User: What is the target here, and what is the binder? These are the sequences I have.
Target, a DUF3576 domain-containing protein from Pseudobdellovibrionaceae: MKLLSLLITAFLLSGCGSQTLQSESPEAIIERASQQKIFYAPYDEVWKAAHSIIKYTIAAENQDFGVIETDYIKAVDGWLPPFRTKPQYPSSRYKLVISFARGKKGEVQETVRVTIEKKIEVFKDFISEVKTVNSDGFEEKTIFYRIERELVIAKAIKKASENPN
Starting design, a minibinder of 90 residues: MKLNFEDLPKDLDINGIDKLKEAVDEVREEYENGEEVSKDKLYNLLQLGEKLFEKGFEEMENDDDYREYIEEVMKQRYIIFDIMDKIENQ

The two are predicted to dock like this:
Amino acid sequence: MKLLSLLITAFLLSGCGSQTLQSESPEAIIERASQQKIFYAPYDEVWKAAHSIIKYTIAAENQDFGVIETDYIKAVDGWLPPFRTKPQYPSSRYKLVISFARGKKGEVQETVRVTIEKKIEVFKDFISEVKTVNSDGFEEKTIFYRIERELVIAKAIKKASENPN
Amino acid sequence: MKLNFEDLPKDLDINGIDKLKEAVDEVREEYENGEEVSKDKLYNLLQLGEKLFEKGFEEMENDDDYREYIEEVMKQRYIIFDIMDKIENQ
């Protein structure tokens, strides 16, 4: 754990300024603010799966460039205790930017690297000093899971249609 | 067959995840022992796991215990996905 903690710290420092932007690939134990997962499936299938499970309003999408960007999602930070008469808490919002990059494993297995950036903004007060905070990765994990689930379902449907009994 | 969806809880909670884990362990052992694993059984476990996953997500608002619950459900579902993939690629 100490070594992992040290690597996370170095990643955060290196990620804040440069556009040589994380092209290096020490065995991705480096946890960036974004989350990545490789899917072993054709691009159009991964795109369709990801698109079908997005439950938020999509602000922009481009299948050819491999991006889905959601609208801002209102995240509730804390709630007021029942005895407070007027809310005095910071508001927050976030959006998801999902990117798709084509690849291959070996000569014939198509892959798709999916990257999810959860951009969280916290508004401290009415003066609107906006701060960004890092995601804890949980929602990203559930999105990757839902994508994988859709791919498993689609594969089963395709196989049934090729071997109708 | 040991696994029967009628024996699983209808109102999903933490105990439902324990039963899912037991059922997935049985299927994994069947596969690892070279026994024939029923596709119907796998699909039923996927359906049960989906109900547990969505229930956990609905209950998660202010309870970090449901985060761990959801992660465990996902883990069990990935085990099933892996078995299905290996069977289909035989």

Model: The target belongs to a family named for a domain of unknown function, and the sequence may be one domain of the full protein. Everything said here about structure and binding is a computed estimate, and only experiments could confirm it.

User: What does the site look like?

Model: It is mostly helical. Target residues Phe138, Thr142, Tyr145 and Val152 offer greasy or aromatic surface, while Lys141, Arg146, Arg149, Lys155 and Lys159 make it strongly basic. The binder lays its second and third helices against it. Binder Phe53, Phe57, Met60, Ile70, Met74, Tyr78 and Phe81 supply the packing, and Glu50, Glu54, Glu71, Asp85 and Glu88 pair with the basic residues. This starting design is the first baseline.

User: Take phenylalanine 57 to tryptophan on helix 2, together with glutamate 71 to glutamine on helix 3. Beneficial, detrimental or neutral?

Model: Detrimental, by prediction. Phe57 packs on target Thr142; Trp57 reaches Pro82, Phe138 and Thr142. Glu71 has a salt bridge with Lys141, and Gln71 keeps only the packing on Phe138. The binder also shifts, and Glu88 loses its salt bridge with Lys155. Losing negative charge against a basic surface probably hurts, but the pair can't be separated. The baseline stays.

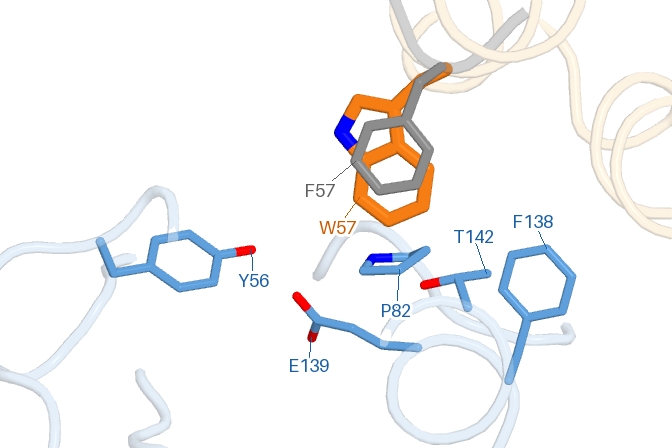
Close-up of phenylalanine 57 to tryptophan, with the old side chain gray, the new one orange and target residues, including Pro82, Phe138 and Thr142, blue. In every panel, a dashed line is a polar contact in that particular model; the description keeps to bonds found in a majority of the models.

User: Compared with the baseline, does phenylalanine 53 to methionine, on helix 2, improve predicted binding?

Model: No, predicted binding declines. Phe53 packs on target Tyr145 and Arg146; Met53 keeps only Tyr145, and the pose shifts. A likely reason is the loss of an aromatic ring beside a tyrosine and an arginine, both of which pair well with rings. Phe53 stays.

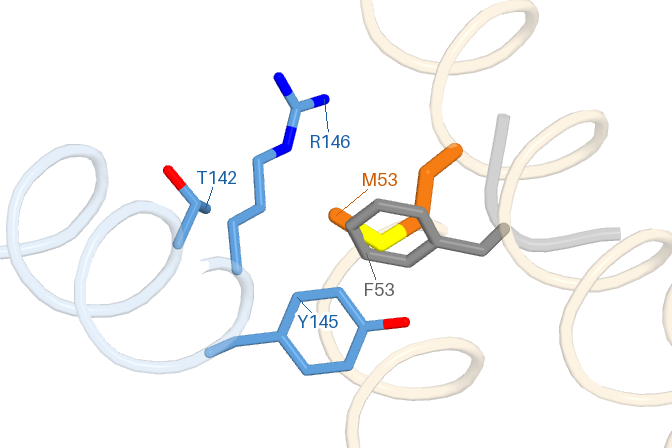
Close-up of phenylalanine 53 to methionine near target Thr142, Tyr145 and Arg146.

User: Will isoleucine 70 to methionine plus glutamate 88 to phenylalanine, both on helix 3, let the binder engage the target more strongly?

Model: No, far less strongly, according to the model. Ile70 packs on target Phe138, while Glu88 forms a salt bridge with Lys155 and packs on Lys159. With both changed, the binder can't be placed with any confidence, so there are no new contacts to read. The second substitution does give up a charge that suits Lys155, but which one does the damage is unclear. Neither is kept.

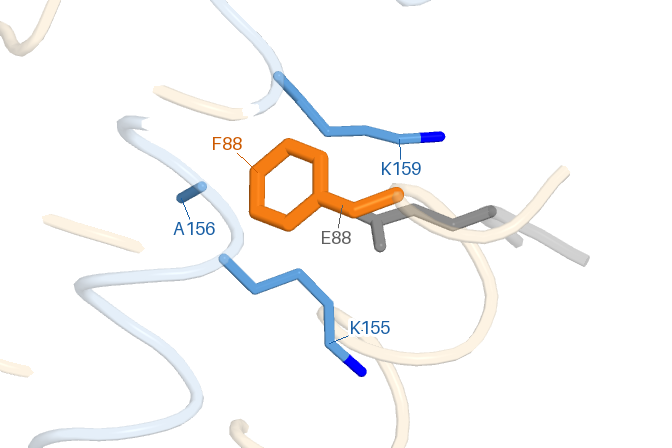
Close-up of glutamate 88 to phenylalanine near target Lys155, Ala156 and Lys159.

User: Is isoleucine 70 to alanine, on its own, worse at binding than the baseline?

Model: Yes, much worse in the prediction. Ile70 packs on target Phe138, and with Ala70 the docked arrangement is no longer reliable. Alanine is much smaller, so it probably leaves too little greasy surface for the phenylalanine. Ile70 stays in the baseline.

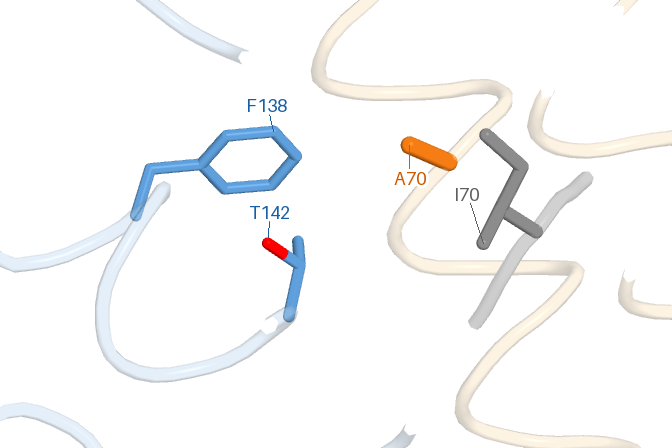
Close-up of isoleucine 70 to alanine near target Phe138 and Thr142.

User: How would you label methionine 74 to phenylalanine, in the middle of helix 3: beneficial, detrimental or neutral?

Model: Strongly detrimental, as modelled. Met74 packs on target Lys141, Thr142 and Tyr145, and Phe74 leaves the model without a dependable pose. One plausible reason is that a stiff ring fits less easily than a flexible methionine among those three side chains. The baseline is unchanged.

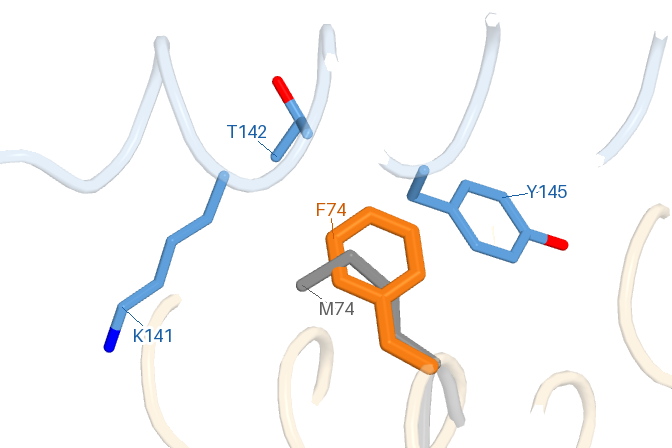
Close-up of methionine 74 to phenylalanine, laid onto the earlier design's pose, near target Lys141, Thr142 and Tyr145.

User: And tyrosine 78 to tryptophan, one helical turn further on? Does it improve predicted binding over the baseline?

Model: No, predicted binding falls sharply. Tyr78 packs on target Tyr145 and Glu148, but no trustworthy placement emerges with Trp78. Both side chains are aromatic, so the likelier problem is tryptophan's greater bulk. Tyr78 remains.

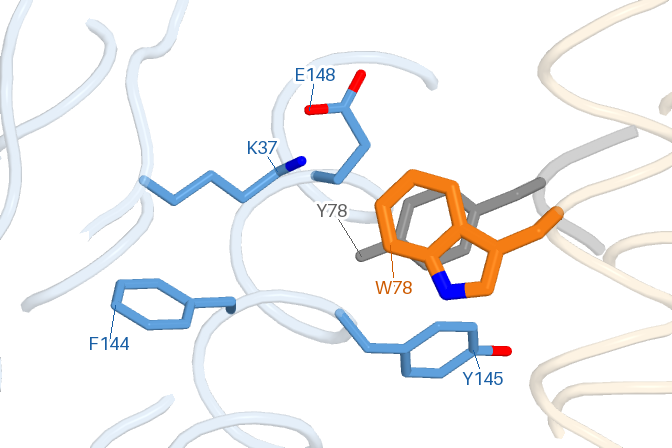
Close-up of tyrosine 78 to tryptophan near target Lys37, Phe144, Tyr145 and Glu148.

User: Will glutamate 50 to aspartate, on helix 2, give a stronger predicted grip?

Model: No, about as strong. Glu50 both packs on target Arg149 and forms a salt bridge with it; Asp50 keeps the salt bridge but not the packing. Elsewhere, binder Tyr43 now packs on target Ala156. Keeping the negative charge probably accounts for most of the tolerance. With no gain, Glu50 stays.

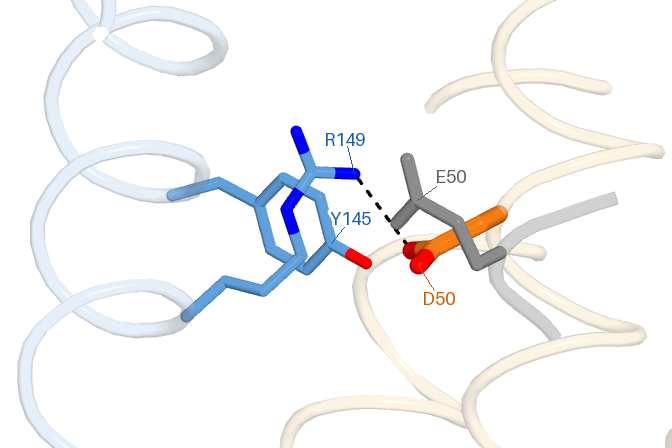
Close-up of glutamate 50 to aspartate near target Tyr145 and Arg149.

User: Is the design with glutamate 50 to tryptophan and isoleucine 70 to tyrosine worse than the baseline?

Model: Yes, far worse by prediction. The baseline has Glu50 paired with target Arg149 and Ile70 packed on target Phe138. With both replaced, the pose can't be trusted. Trp50 gives up the charge that Asp50 preserves, which may contribute, but the two effects can't be told apart. Both substitutions are dropped.

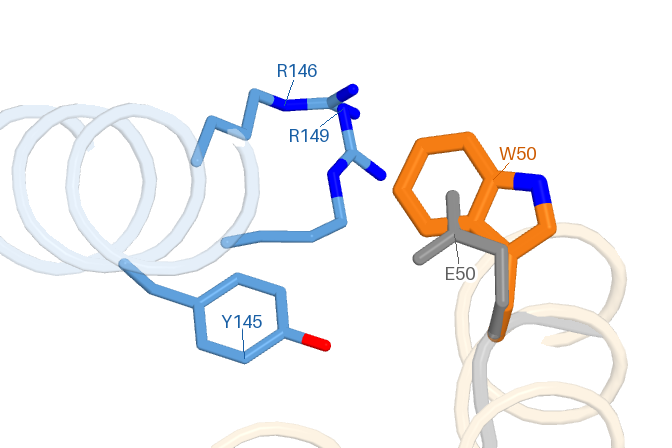
Close-up of glutamate 50 to tryptophan, laid onto the earlier design's pose, near target Tyr145, Arg146 and Arg149.

User: Choose a label for methionine 74 to tyrosine with tyrosine 78 to isoleucine.

Model: Strongly detrimental, in the model's estimate. Met74 packs on target Lys141, Thr142 and Tyr145, and Tyr78 on Tyr145 and Glu148; the double variant has no dependable pose. The pair swaps a flexible side chain for a ring at one position and removes a ring at the other. Either might be enough, but this design can't say. The baseline stands.

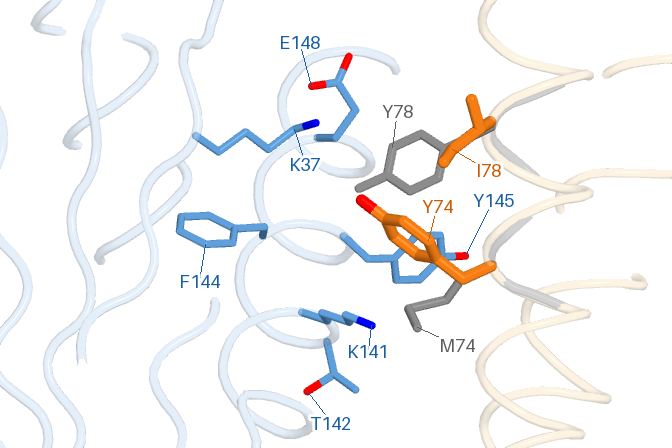
Close-up of methionine 74 to tyrosine and tyrosine 78 to isoleucine, laid onto the earlier design's pose, near target Lys141, Thr142, Tyr145 and Glu148.

User: Now glutamate 88 to methionine, near the end of helix 3. Is predicted binding better than the baseline's?

Model: Yes, predicted binding improves. Glu88 has a salt bridge with target Lys155 and packs on Lys159. Met88 loses the salt bridge but packs on Lys155, Ala156 and Lys159, and its backbone hydrogen-bonds to Lys159. Binder Asn89 also gains a hydrogen bond to Lys155. Methionine's flexible, greasy chain probably suits the alanine and the long lysine side chains. Met88 is carried forward in a new baseline.

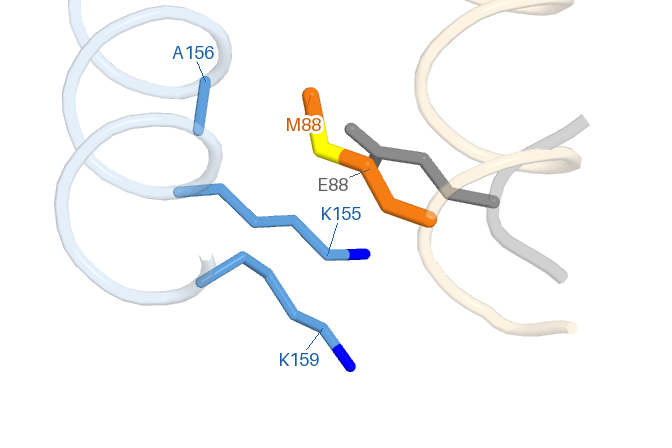
Close-up of glutamate 88 to methionine near target Lys155, Ala156 and Lys159.

User: Will glutamate 6 to lysine, in the loop near the start of the binder, strengthen the predicted binding?

Model: No, it stays about as strong. Neither Glu6 nor Lys6 has a lasting contact with the target, so even a reversal of charge matters little there. Glu6 is kept.

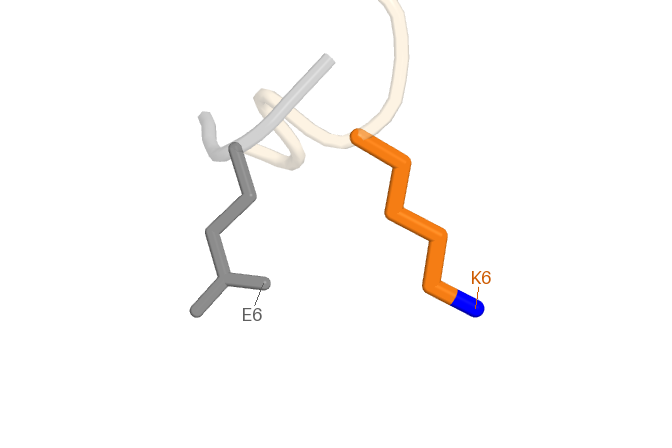
Close-up of glutamate 6 to lysine, with no target residue close enough to be drawn.

User: Is the design with glutamine 47 to glycine on helix 2 and arginine 77 to glycine on helix 3 worse than the baseline?

Model: No, it's far better by prediction. Gln47 has no steady contact, and Gly47 only grazes target Arg149. Arg77 packs on and hydrogen-bonds to target Tyr145, and Gly77 keeps just a trace of that. Meanwhile the backbone of binder Leu46 gains a hydrogen bond to Arg149, though binder Arg67 now sits near the like charge of target Arg84. Taking a positive charge off a basic surface may help, but the two glycines are untested apart, and glycine usually loosens helices. Both are carried forward together with Met88.

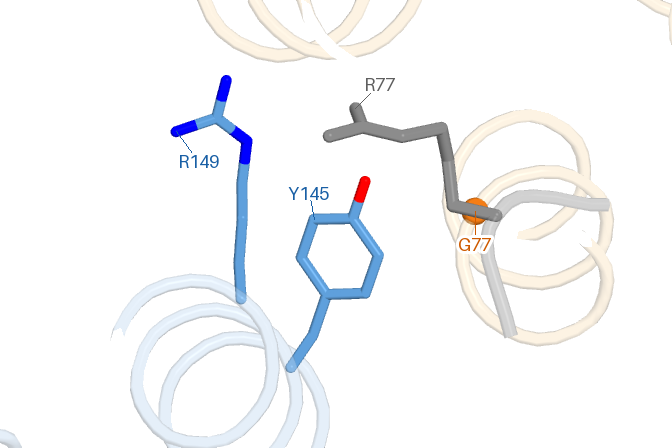
Close-up of arginine 77 to glycine near target Tyr145 and Arg149.

User: On this new baseline, is phenylalanine 81 to isoleucine on helix 3 beneficial, detrimental or neutral?

Model: Neutral, as predicted. Ile81 packs on the same target residues as Phe81: Tyr145, Glu148, Arg149 and Val152. Around it, Leu46 gains packing on Ile153, Glu50 a salt bridge with Arg146 and Tyr78 a hydrogen bond to Lys37, while Met74 loses Lys141. A greasy side chain seems to be enough here, ring or not. Phe81 stays.

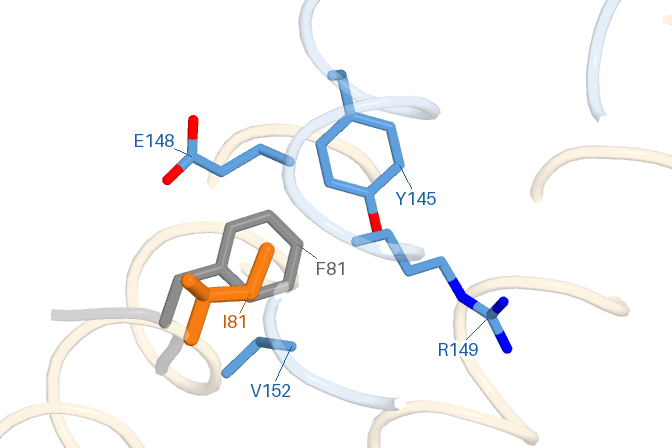
Close-up of phenylalanine 81 to isoleucine near target Tyr145, Glu148, Arg149 and Val152.

User: Does phenylalanine 53 to alanine plus arginine 67 to isoleucine improve predicted binding over the baseline?

Model: No, it declines steeply in the prediction, and the binder adopts a different pose. Phe53 packs on target Thr142, Tyr145 and Arg146, whereas Ala53 holds nothing steadily. Arg67 pairs with target Asp136 and packs on Arg84 and Phe138, despite the like charge of Arg84; Ile67 only brushes Arg84. Lost packing and a lost salt bridge both plausibly count, in unknown shares. Both original residues stay.

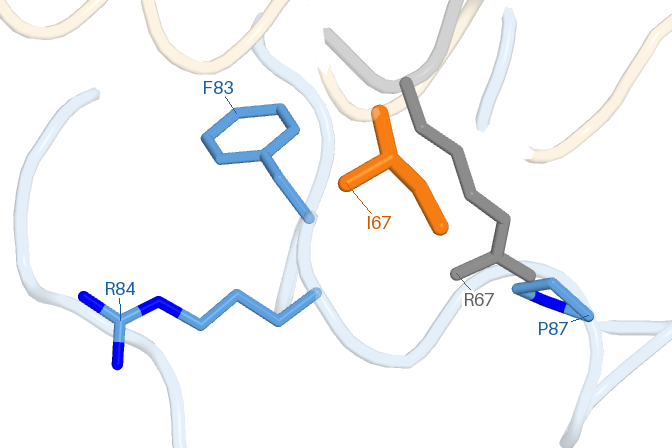
Close-up of arginine 67 to isoleucine near target Phe83, Arg84 and Pro87.

User: Will leucine 3 to valine and asparagine 62 to aspartate, both in loops, make the predicted grip stronger?

Model: No, about as strong. Leu3 packs on target Ile153 and Ile157, and the smaller Val3 loses both. Position 62 has no steady contact before or after. Tyr43 gains packing on Ala156 and Tyr78 a hydrogen bond to Lys37, which may offset the loss. The baseline is unchanged.

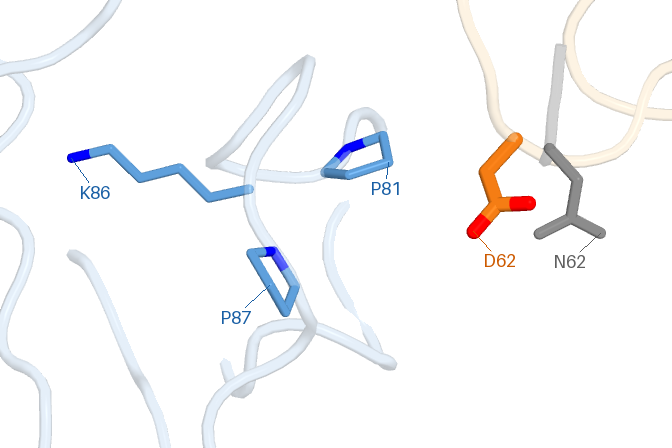
Close-up of asparagine 62 to aspartate near target Pro81, Lys86 and Pro87.

User: Is asparagine 62 to aspartate alone worse than the baseline?

Model: No, the two are comparable by prediction. Neither Asn62 nor Asp62 holds a steady contact, so the added negative charge appears to find no firm partner. It also suggests that valine at position 3 costs little. Asn62 stays.

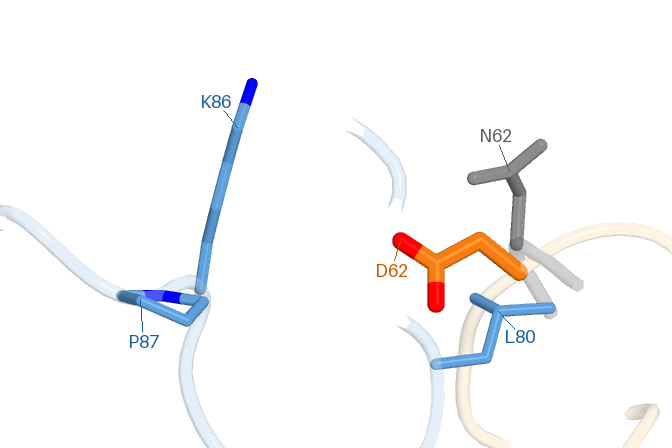
Close-up of asparagine 62 to aspartate near target Leu80, Lys86 and Pro87.

User: What label fits phenylalanine 53 to methionine, now on the current baseline?

Model: Neutral, in the model's estimate, although the same substitution is detrimental in the starting design. Met53 again keeps only target Tyr145, losing Thr142 and Arg146. This time Leu46 packs on Ile153, Glu50 gains a salt bridge with Arg146, and binder Asp64 packs on Arg84. Those gains may compensate. Phe53 is kept.

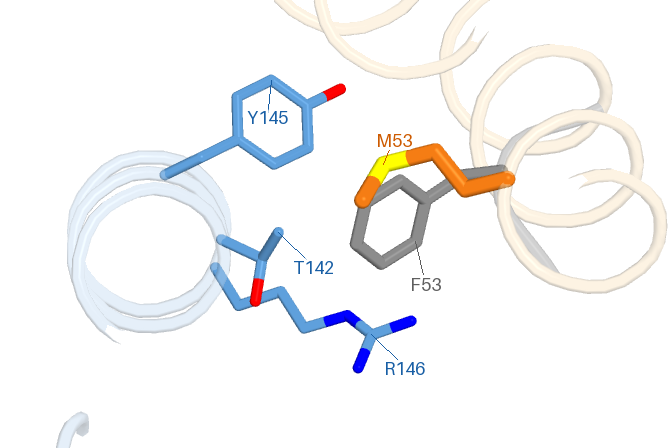
Close-up of phenylalanine 53 to methionine on the later baseline, near target Thr142, Tyr145 and Arg146.

User: Does leucine 8 to methionine, in the N-terminal loop, improve predicted binding over the baseline?

Model: No, it is on a par by prediction. Neither side chain has a steady target contact, and swapping one greasy residue for another changes little. Tyr43 does gain packing on Ala156, without a visible benefit. Leu8 stays.

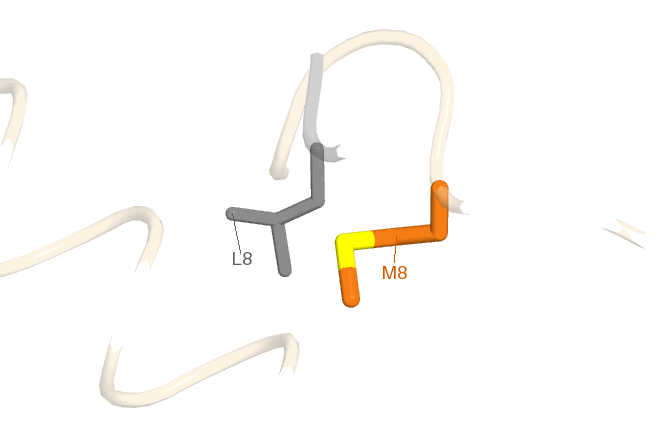
Close-up of leucine 8 to methionine, with no target residue close enough to be drawn.

User: Which design comes out best, then?

Model: The one carrying glycine 47, glycine 77 and methionine 88, predicted to bind far better than the starting design.
Best design: MKLNFEDLPKDLDINGIDKLKEAVDEVREEYENGEEVSKDKLYNLLGLGEKLFEKGFEEMENDDDYREYIEEVMKQGYIIFDIMDKIMNQ

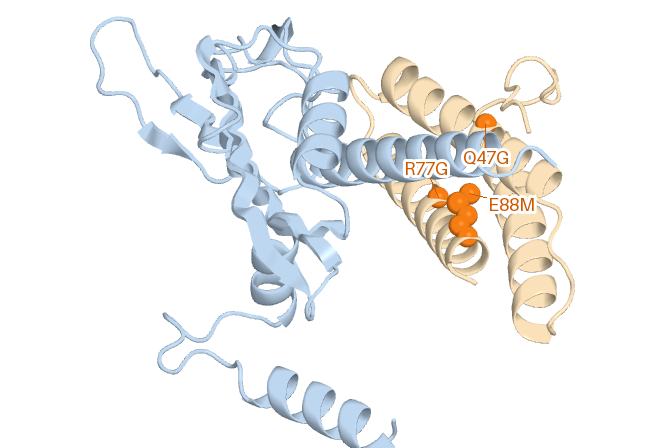
The whole final complex, with the target pale blue, the binder pale orange and the side chains that differ from the start shown as orange spheres.

User: So what does this target want from a binder?

Model: The predictions favor a greasy stripe on helix 3 flanked by acids. Ile70 should stay a mid-sized greasy residue against target Phe138: alanine fails alone, and methionine and tyrosine fail in company. Met74 should stay flexible, since phenylalanine fails there, and Tyr78 should stay tyrosine, since tryptophan does. Position 81 needs greasy bulk, but not necessarily a ring. At position 53, phenylalanine is the safer choice, with methionine tolerated only in the later baseline.

For charge, the predictions favor an acid at position 50 facing Arg149, and suggest keeping Glu54 near Arg146 and Asp85 near Lys155, though neither is tested. Arg67 is worth keeping for Asp136, with less certainty, because its replacement is tried only alongside another. Not every acid is needed: at position 88, methionine's packing beats glutamate's salt bridge.

What to avoid is oversized rings at positions 74 and 78, and probably the loss of acids facing the basic residues. The glycines at 47 and 77 are best treated as a pair, since their separate effects are unknown. Loop positions 6, 8 and 62 have little predicted influence, so effort is better spent on the two helices.